The target is a helix-turn-helix domain-containing protein from an unclassified Mesorhizobium.

Target sequence: MEKAFGRFVRERREARRLNRAQMGTMVGLHETIFARYERAFSKLHATRLVHVCEILDCSPIEMIHFAAPHFFGQNRQEADDKLKLILRVLDMPASSASGLLNLVEGLAGANAGDDPGDR

Starting nanobody, numbered sequentially along the chain: EVQLVESGGGLVQPGGSLRLSCAASGRTSGTTIMGWYRQAPGKGRELVAGILVRSDFTGYADSVKGRFTISRDNAKNTLYLQMNSLRPEDTAVYYCAFRIREGYYGFDGSKYYWGQGTLVTVSS

Predicted starting complex, target first:
Amino acid sequence: MEKAFGRFVRERREARRLNRAQMGTMVGLHETIFARYERAFSKLHATRLVHVCEILDCSPIEMIHFAAPHFFGQNRQEADDKLKLILRVLDMPASSASGLLNLVEGLAGANAGDDPGDR
Amino acid sequence: EVQLVESGGGLVQPGGSLRLSCAASGRTSGTTIMGWYRQAPGKGRELVAGILVRSDFTGYADSVKGRFTISRDNAKNTLYLQMNSLRPEDTAVYYCAFRIREGYYGFDGSKYYWGQGTLVTVSS
């Protein structure tokens, strides 16, 4: 798990062309201490995980998917598809998310016994 | 289009103080990071201080901790850097920068916007 988190952080940092000094400054750590997270010498606690993801402009759910895709599906394609859906939902305006939720709950009610629930 | 304009630079003696301001105009919704960078002659650009906008967390380079304070006024769309106990090594052009998210998670949708810079000279 920690090796996967370290790889995720390094890959996203490099993709955004951020160096370890910039990451260290933004999380309040010296760059050598930050580097230990990328090498899995230190555990990434939840608060720091949130700050790192904010710096990397990614959702913590992306890191979890990278490290533990089995939470997202029974195979790689399903896990990737579900991640993409989750990320789209996170970026939706509030009104669109509410509309989608109502639609999804209506379908579940329709399937639950051939008697549509109250919407 | 986002425009950033720094002000407050100048000549100051060692031990003195300056307060830099960065006024932002244009579409700033979606800002995820606000920061101050500096570039001394012949050196690369260095991140000095930053704010993670969503968590309101502030971070500082080791060289300025305890001397510099980053802050913001969201109503005025303005970022500040209070610089106390200035040293000759702080001499640089200071730039403000905003990172603004313009896309979805997992895409390269964020863009940095930079000011023109303001010169700070710390000299006897």
């Amino acid at each position: 798990m920690e090796k996967a988190f370290g790889r995720f952080v390094r890959e996203r940092r490099e993709a955004r062309r951020l160096n370890r000094a910039q990451m260290g400054t933004m999380v309040g750590l010296h760059e050598t201490i930050f580097a230990r997270y990328e090498r899995a010498f230190s555990k990434l606690h939840a608060t720091r995980l949130v700050h790192v993801c904010e710096i990397l402009d990614c959702s913590p759910i992306e890191m979890i998917h990278f490290a533990a895709p089995h939470f997202f599906g029974q195979n790689r394609q399903e896990a990737d598809d579900k991640l993409k859906l989750i990320l789209r939902v996170l970026d939706m305006p509030a009104s669109s998310a509410s509309g989608l939720l109502n639609l999804v709950e209506g379908l579940a009610g329709a399937n639950a016994g051939d008697d549509p629930g109250d919407r | 289009e986002v425009q950033l304009v720094e002000s407050g630079g100048g000549l100051v003696q060692p031990g003195g103080s300056l307060r830099l301001s960065c006024a932002a105009s244009g579409r700033t919704s979606g800002t995820t990071i606000m920061g101050w960078y500096r570039q001394a002659p012949g050196k690369g650009r260095e991140l000095v201080a930053g704010i993670l906008v969503r968590s309101d967390f502030t971070g500082y380079a080791d060289s300025v901790k305890g001397r510099f304070t980053i802050s913001r006024d969201n109503a005025k769309n303005t970022l500040y850097l209070q610089m106390n106990s200035l040293r000759p090594e702080d001499t640089a052009v200071y730039y403000c920068a905003f990172r603004i998210r313009e896309g979805y998670y997992g895409f390269d949708g964020s863009k940095y916007y930079w000011g023109q810079g303001t010169l700070v000279t710390v000299s006897s």

All structures and binding effects described here were computed, and none were measured.

## Step 1: G106Y

Gly106 in the binder's CDR3 only grazed target Glu62. With G106Y the prediction came out level, and the start remained the running best. The tyrosine lay against target Cys58 and Ser59 and hydrogen-bonded to Ser59, Glu62 and Asp91. Losses elsewhere, including binder Val53's backbone bond to target Glu54, may have offset these gains.

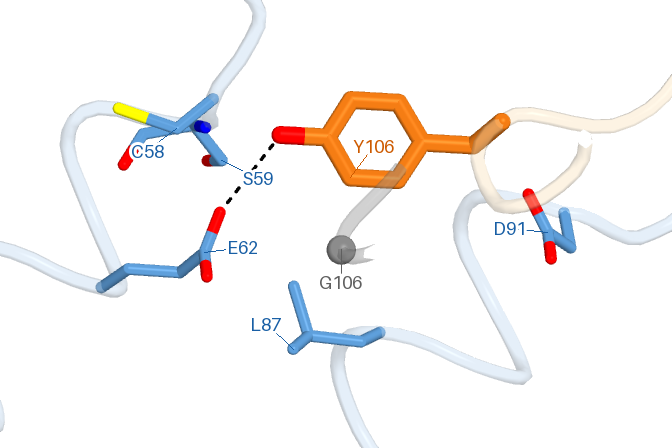
G106Y near target Cys58, Ser59, Glu62 and Asp91, with the old binder overlaid on the new pose (old side chain gray, new orange, target residues blue). Only one of the repeated predictions is pictured each time, with dashes for its possible hydrogen bonds; the text counts only contacts that most of the models share.

## Step 2: G50I/G59D/G103R

These binder glycines made only glancing contacts: Gly50 with target Met26, Gly59 with Thr25 and Met26, and Gly103 with Asp91. The variant came out far behind in the prediction and could not be placed reliably. Added side chains may have crowded the interface, but no single swap could be blamed.

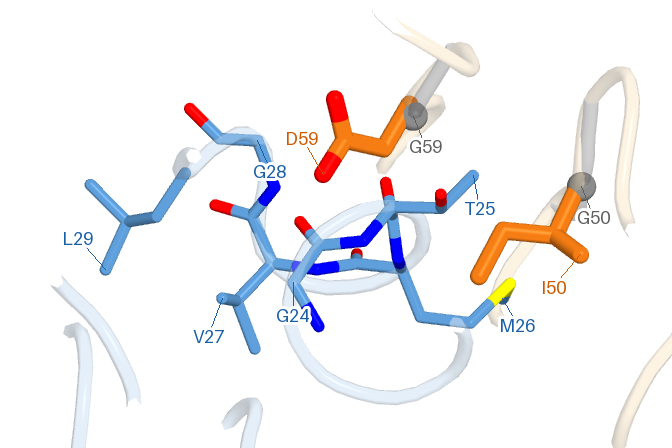
G59D and G50I near target Thr25, Met26 and Val27, overlaid on the earlier design's pose.

## Step 3: F57V

In the binder's CDR2, Phe57 rested against target Val27 and His51. F57V came out ahead in the prediction and became the running best. Valine merely brushed His51, and CDR2 lost backbone bonds to target Glu54, but binder Phe107 gained contact with target Lys84 and Leu87. Removing the large ring perhaps let the nanobody settle differently, favoring CDR3.

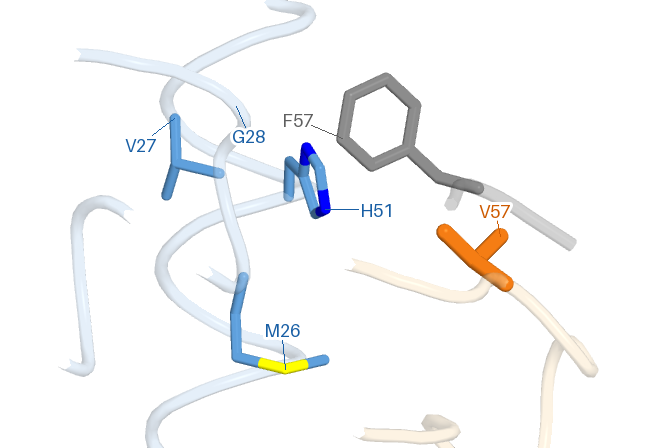
F57V beside target Met26, Val27 and His51.

## Step 4: G50L/R101L/F107K

Binder Gly50 sat lightly against target Met26, Arg101 formed salt bridges with target Asp57 and Asp91, and Phe107 covered target Lys84 and Leu87. The prediction put this combination far behind, with no dependable binding mode. Lost charge pairing, crowding at position 50 or a lysine facing target Lys84 could each have contributed.

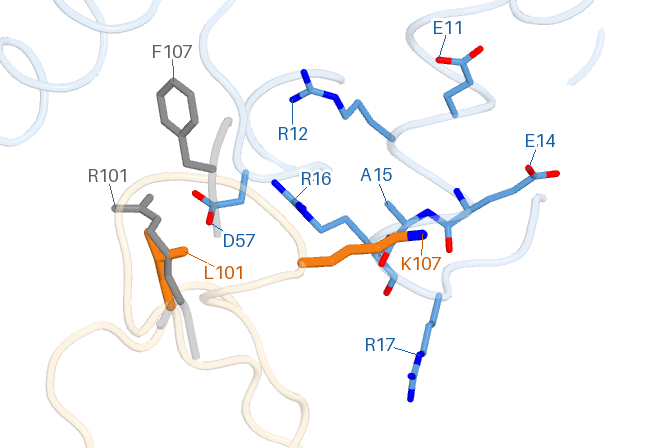
F107K and R101L with target Arg12, Arg16 and Asp57, overlaid on the earlier design's pose.

## Step 5: Y104W

Binder Tyr104 leaned on target Arg88 and Asp91. Tryptophan came out behind in the prediction. It left Arg88 and spread over Cys58, Ser59, Leu87, Leu90 and Asp91, while binder Tyr60 lost its backbone hydrogen bond to target Thr25. Fitting the larger ring may have shifted the framework away from the target.

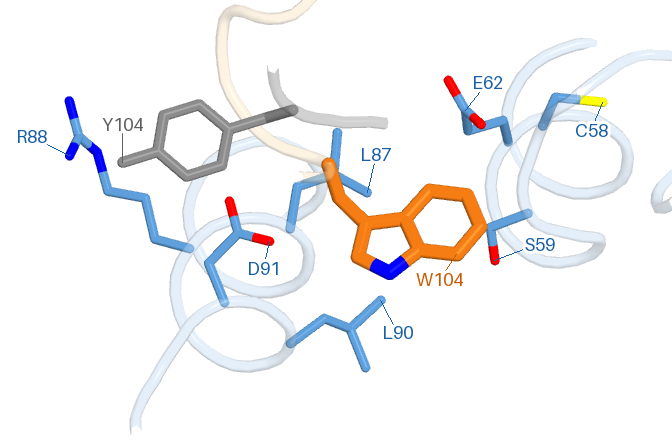
Y104W among target Cys58, Ser59, Leu87, Arg88 and Asp91.

## Step 6: G50R

This time binder Gly50, at the edge of target Met26, was changed alone. Arginine left the design far behind in the prediction, without a trustworthy placement. Together with the isoleucine and leucine variants, this suggested little room for a large side chain there.

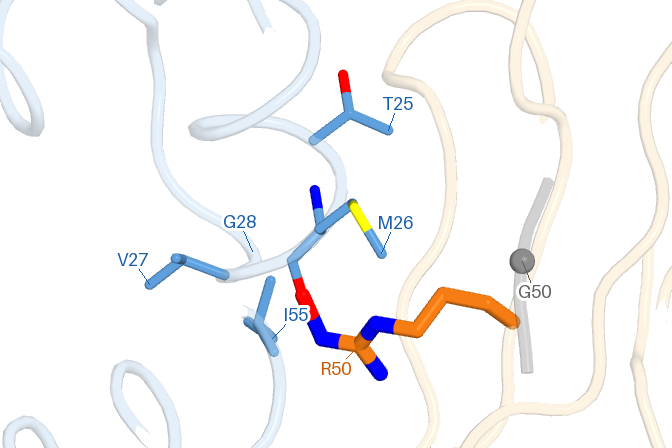
G50R near target Thr25, Met26 and Ile55.

## Step 7: R101G/G106F/S110D

Binder Arg101 paired with target Asp57 and Asp91, whereas Gly106 skimmed target Arg12, Glu62 and Leu87, and Ser110 skimmed Arg16 and Asp57. The variant came out far behind, and its predicted position was uncertain. Removing a positive charge and adding a negative one near target Asp57 was a plausible cause.

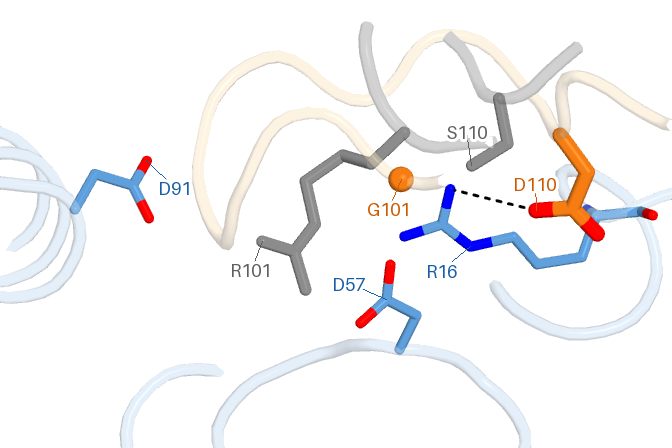
S110D and R101G near target Arg16, Asp57 and Asp91.

## Step 8: L52F/R101S/Y104N

Binder Leu52 nestled against target Met26, Glu54 and Ile55, Arg101 held its salt bridges, and Tyr104 met target Arg88 and Asp91. In the prediction these swaps fell far behind and gave no credible complex. Phenylalanine may have been too bulky, and the short polar replacements probably could not reach their predecessors' partners.

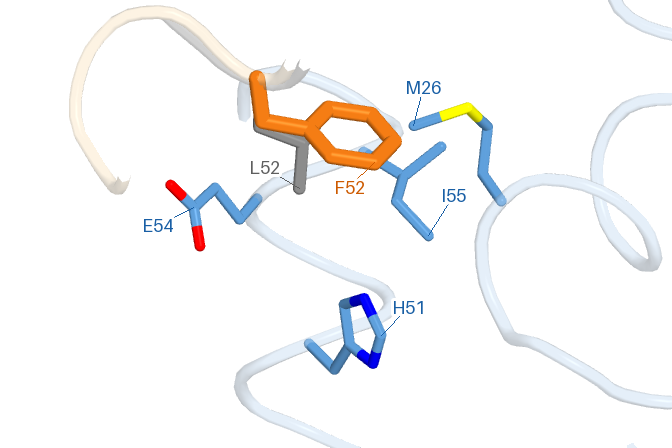
L52F near target Met26, Glu54 and Ile55, overlaid on the earlier design's pose.

## Step 9: R101K/F107L/S110G

These swaps replaced the binder's salt-bridging Arg101, Phe107 against target Lys84 and Leu87, and Ser110 near target Arg16 and Asp57. The design came out far behind in the prediction, with its docking unresolved. Lysine kept the charge but may not have matched arginine's reach and hydrogen bonding, although the other swaps confounded that reading.

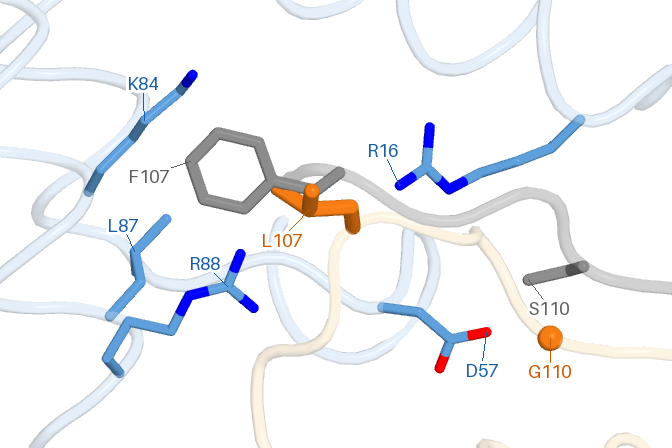
F107L and S110G with target Arg16, Asp57, Lys84 and Leu87.

## Step 10: L52V/F107Y/S110T

Binder Leu52 touched target Met26, Glu54 and Ile55, Phe107 touched Lys84 and Leu87, and Ser110 just reached Arg16 and Asp57. The prediction placed the trio ahead, making it the running best. Val52 kept target Glu54 and Ile55, Tyr107 lay on Leu83 and Leu87, and Thr110 made a backbone hydrogen bond to Arg17. That new anchor may have helped outweigh backbone bonds lost to target Glu54 and Asp91, but no swap was isolated.

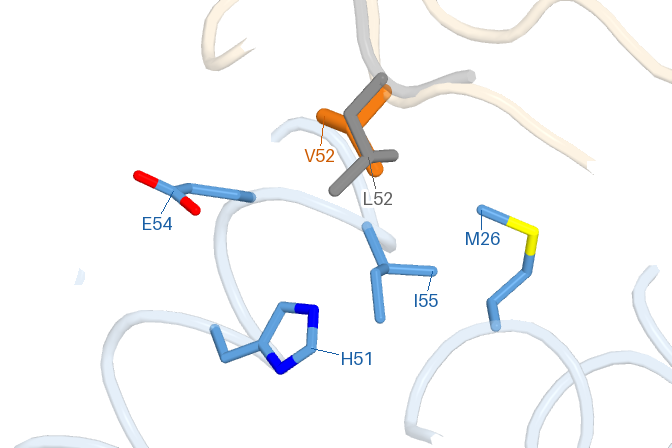
L52V beside target Met26, Glu54 and Ile55.

## Step 11: S55R/R99L/K111W

Binder Ser55 hydrogen-bonded to target Glu54, Arg99 bonded to the backbone of target Ile55, and Lys111 grazed target Arg17. This variant came out far behind in the prediction and found no convincing orientation. Leucine's side chain cannot donate a hydrogen bond, which offered one possible explanation.

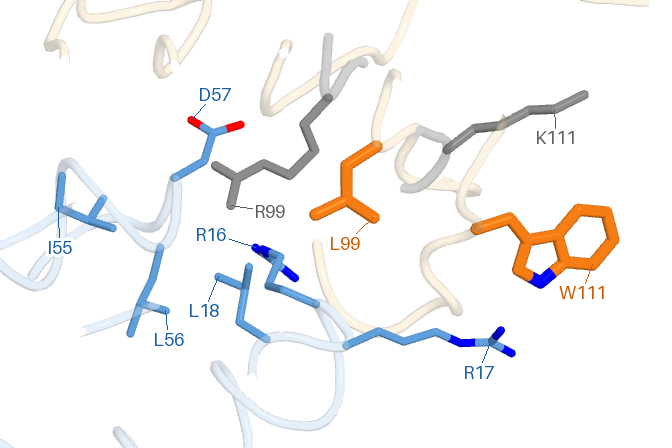
R99L and K111W near target Arg17, Ile55 and Asp57.

## Step 12: D108Y

Binder Asp108 had only marginal contact with target Arg16. D108Y came out behind in the prediction. The tyrosine was just as peripheral, while binder Tyr105 lost its hold on target Cys58 and Ser59 and picked up Arg88. The swap may have reshaped CDR3 or removed a useful attraction to the target's nearby arginines.

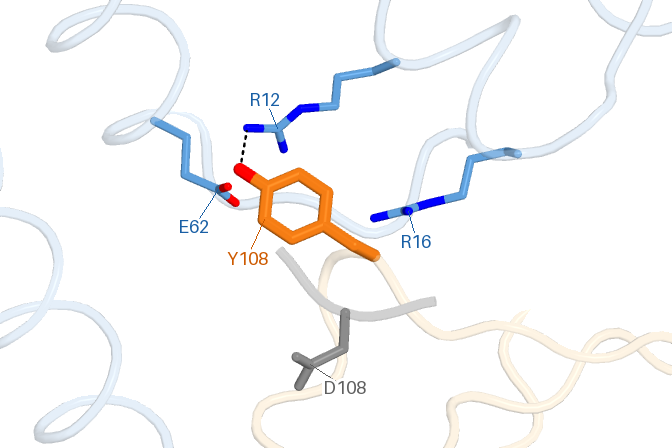
D108Y near target Arg12, Arg16 and Glu62.

## Step 13: G59R/Y105F/Y107L

Binder Gly59 skirted target Thr25 and Met26, and Tyr107 lay on target Leu83 and Leu87. Binder Tyr105 spanned target Asp57 to Ser59, Leu90 and Asp91, bonding to the Ser59 backbone. The prediction left the variant far behind, with no reliable arrangement. Losing the Tyr105 hydroxyl or crowding position 59 might have been responsible.

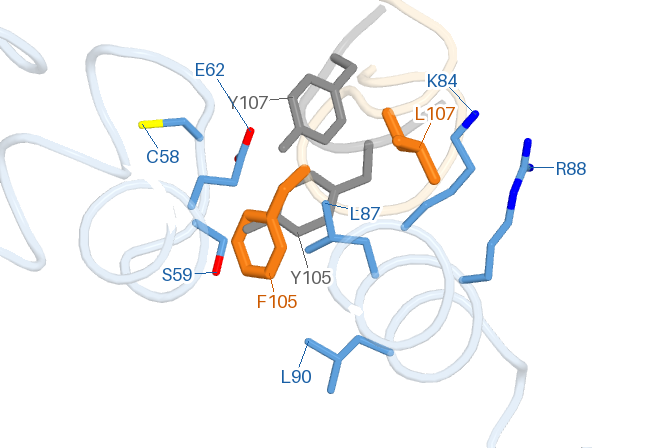
Y105F and Y107L with target Cys58, Ser59, Leu87 and Leu90.

## Step 14: I33L/V57H/Y107A

Ile33 in the binder's CDR1 brushed target Met26 and Ile55, Val57 contacted target His51, and Tyr107 covered target Leu83 and Leu87. Together the swaps came out ahead in the prediction and were carried forward as the running best. Leu33 settled against target Met26, while His57 bonded to the Met26 backbone and touched Ile55. Ala107 gave up the leucines, but binder Arg101 regained its salt bridge to target Asp91, and Thr110 bonded to target Arg16. A closer fit around Met26 and these polar links probably contributed, though the credit could not be divided.

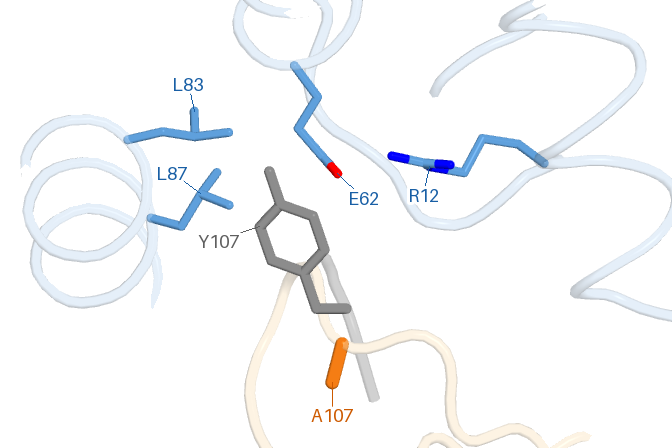
Y107A with target Arg12, Glu62, Leu83 and Leu87.

## Step 15: R101Y

Binder Arg101, bridging target Asp57 and Asp91, was replaced on its own. Far behind was where tyrosine came out in the prediction. It made no lasting target contact, and binder Tyr105 lost its backbone-directed bond to target Cys58. Binder Thr32 and Arg99 engaged target Asp57 instead, apparently without compensating. This supported an important role for arginine between the acidic residues.

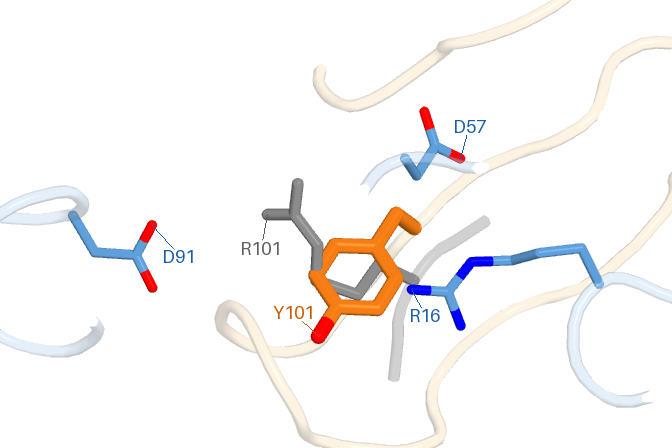
R101Y near target Arg16, Asp57 and Asp91.

## Step 16: L33V/H57Y/Y112E

Binder Leu33 and His57 engaged target Met26, with His57 also touching Ile55, while Tyr112 bonded to the target's Arg16 backbone and lay along Arg17. The variant came out far behind in the prediction. Val33 and Glu112 kept only faint contacts, Tyr57 shifted to target Val27 and His51, and binder Arg101 lost its bridge to target Asp57. Several anchors seem to have loosened at once.

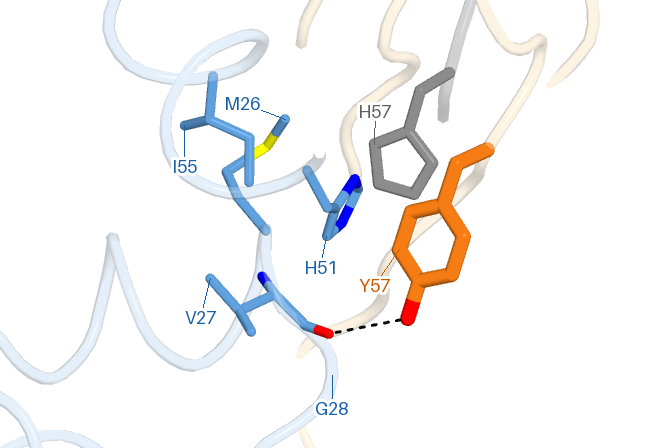
H57Y near target Met26, Val27, His51 and Ile55.

## The final design and what the predictions favor

The best design overall came from step 14 and differed from the start by I33L/L52V/F57H/F107A/S110T. It came out far ahead of the start in the prediction, with moderate confidence in the modelled interface.

Final sequence: EVQLVESGGGLVQPGGSLRLSCAASGRTSGTTLMGWYRQAPGKGRELVAGIVVRSDHTGYADSVKGRFTISRDNAKNTLYLQMNSLRPEDTAVYYCAFRIREGYYGADGTKYYWGQGTLVTVSS

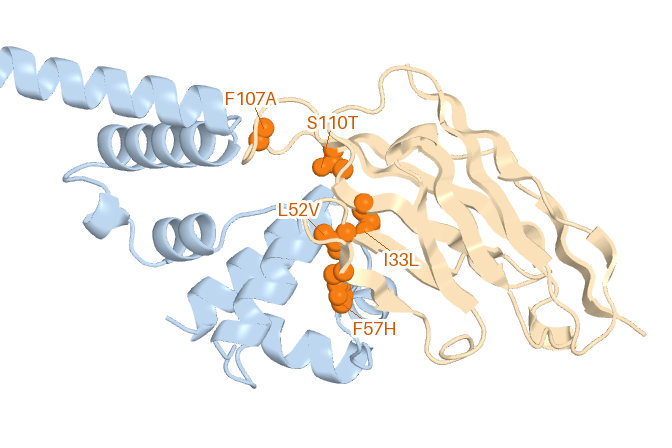
The whole final complex, with the target pale blue, the binder pale orange and side chains that differ from the start as orange spheres.

The predictions favored arginine at binder position 101, pairing with target Asp57 and Asp91; every variant that replaced it fell far behind. Around it, the favored binder had Arg99 donating a hydrogen bond to the target's Ile55 backbone, Tyr104 against target Arg88, and Tyr105 covering target Leu87 and bonding to the Cys58 and Ser59 backbone. Binder Thr110 and Tyr112 supplied hydrogen bonds and surface contact along target Arg16 and Arg17.

Around target Met26 and Ile55, the predictions favored aliphatic side chains at binder positions 33, 47 and 52, with a moderately sized hydrogen-bond donor, histidine, at 57. Position 47 was never varied, and the choices at 33, 52 and 110, like His57, were tested only in combinations. Position 107 did not need a ring in the final design.

The predictions argued against a large side chain at binder position 50, tryptophan at 104, tyrosine at 108 and, less certainly, replacing Gly59. Extra contacts from a bigger residue brought no predicted gain when hydrogen bonds elsewhere were lost.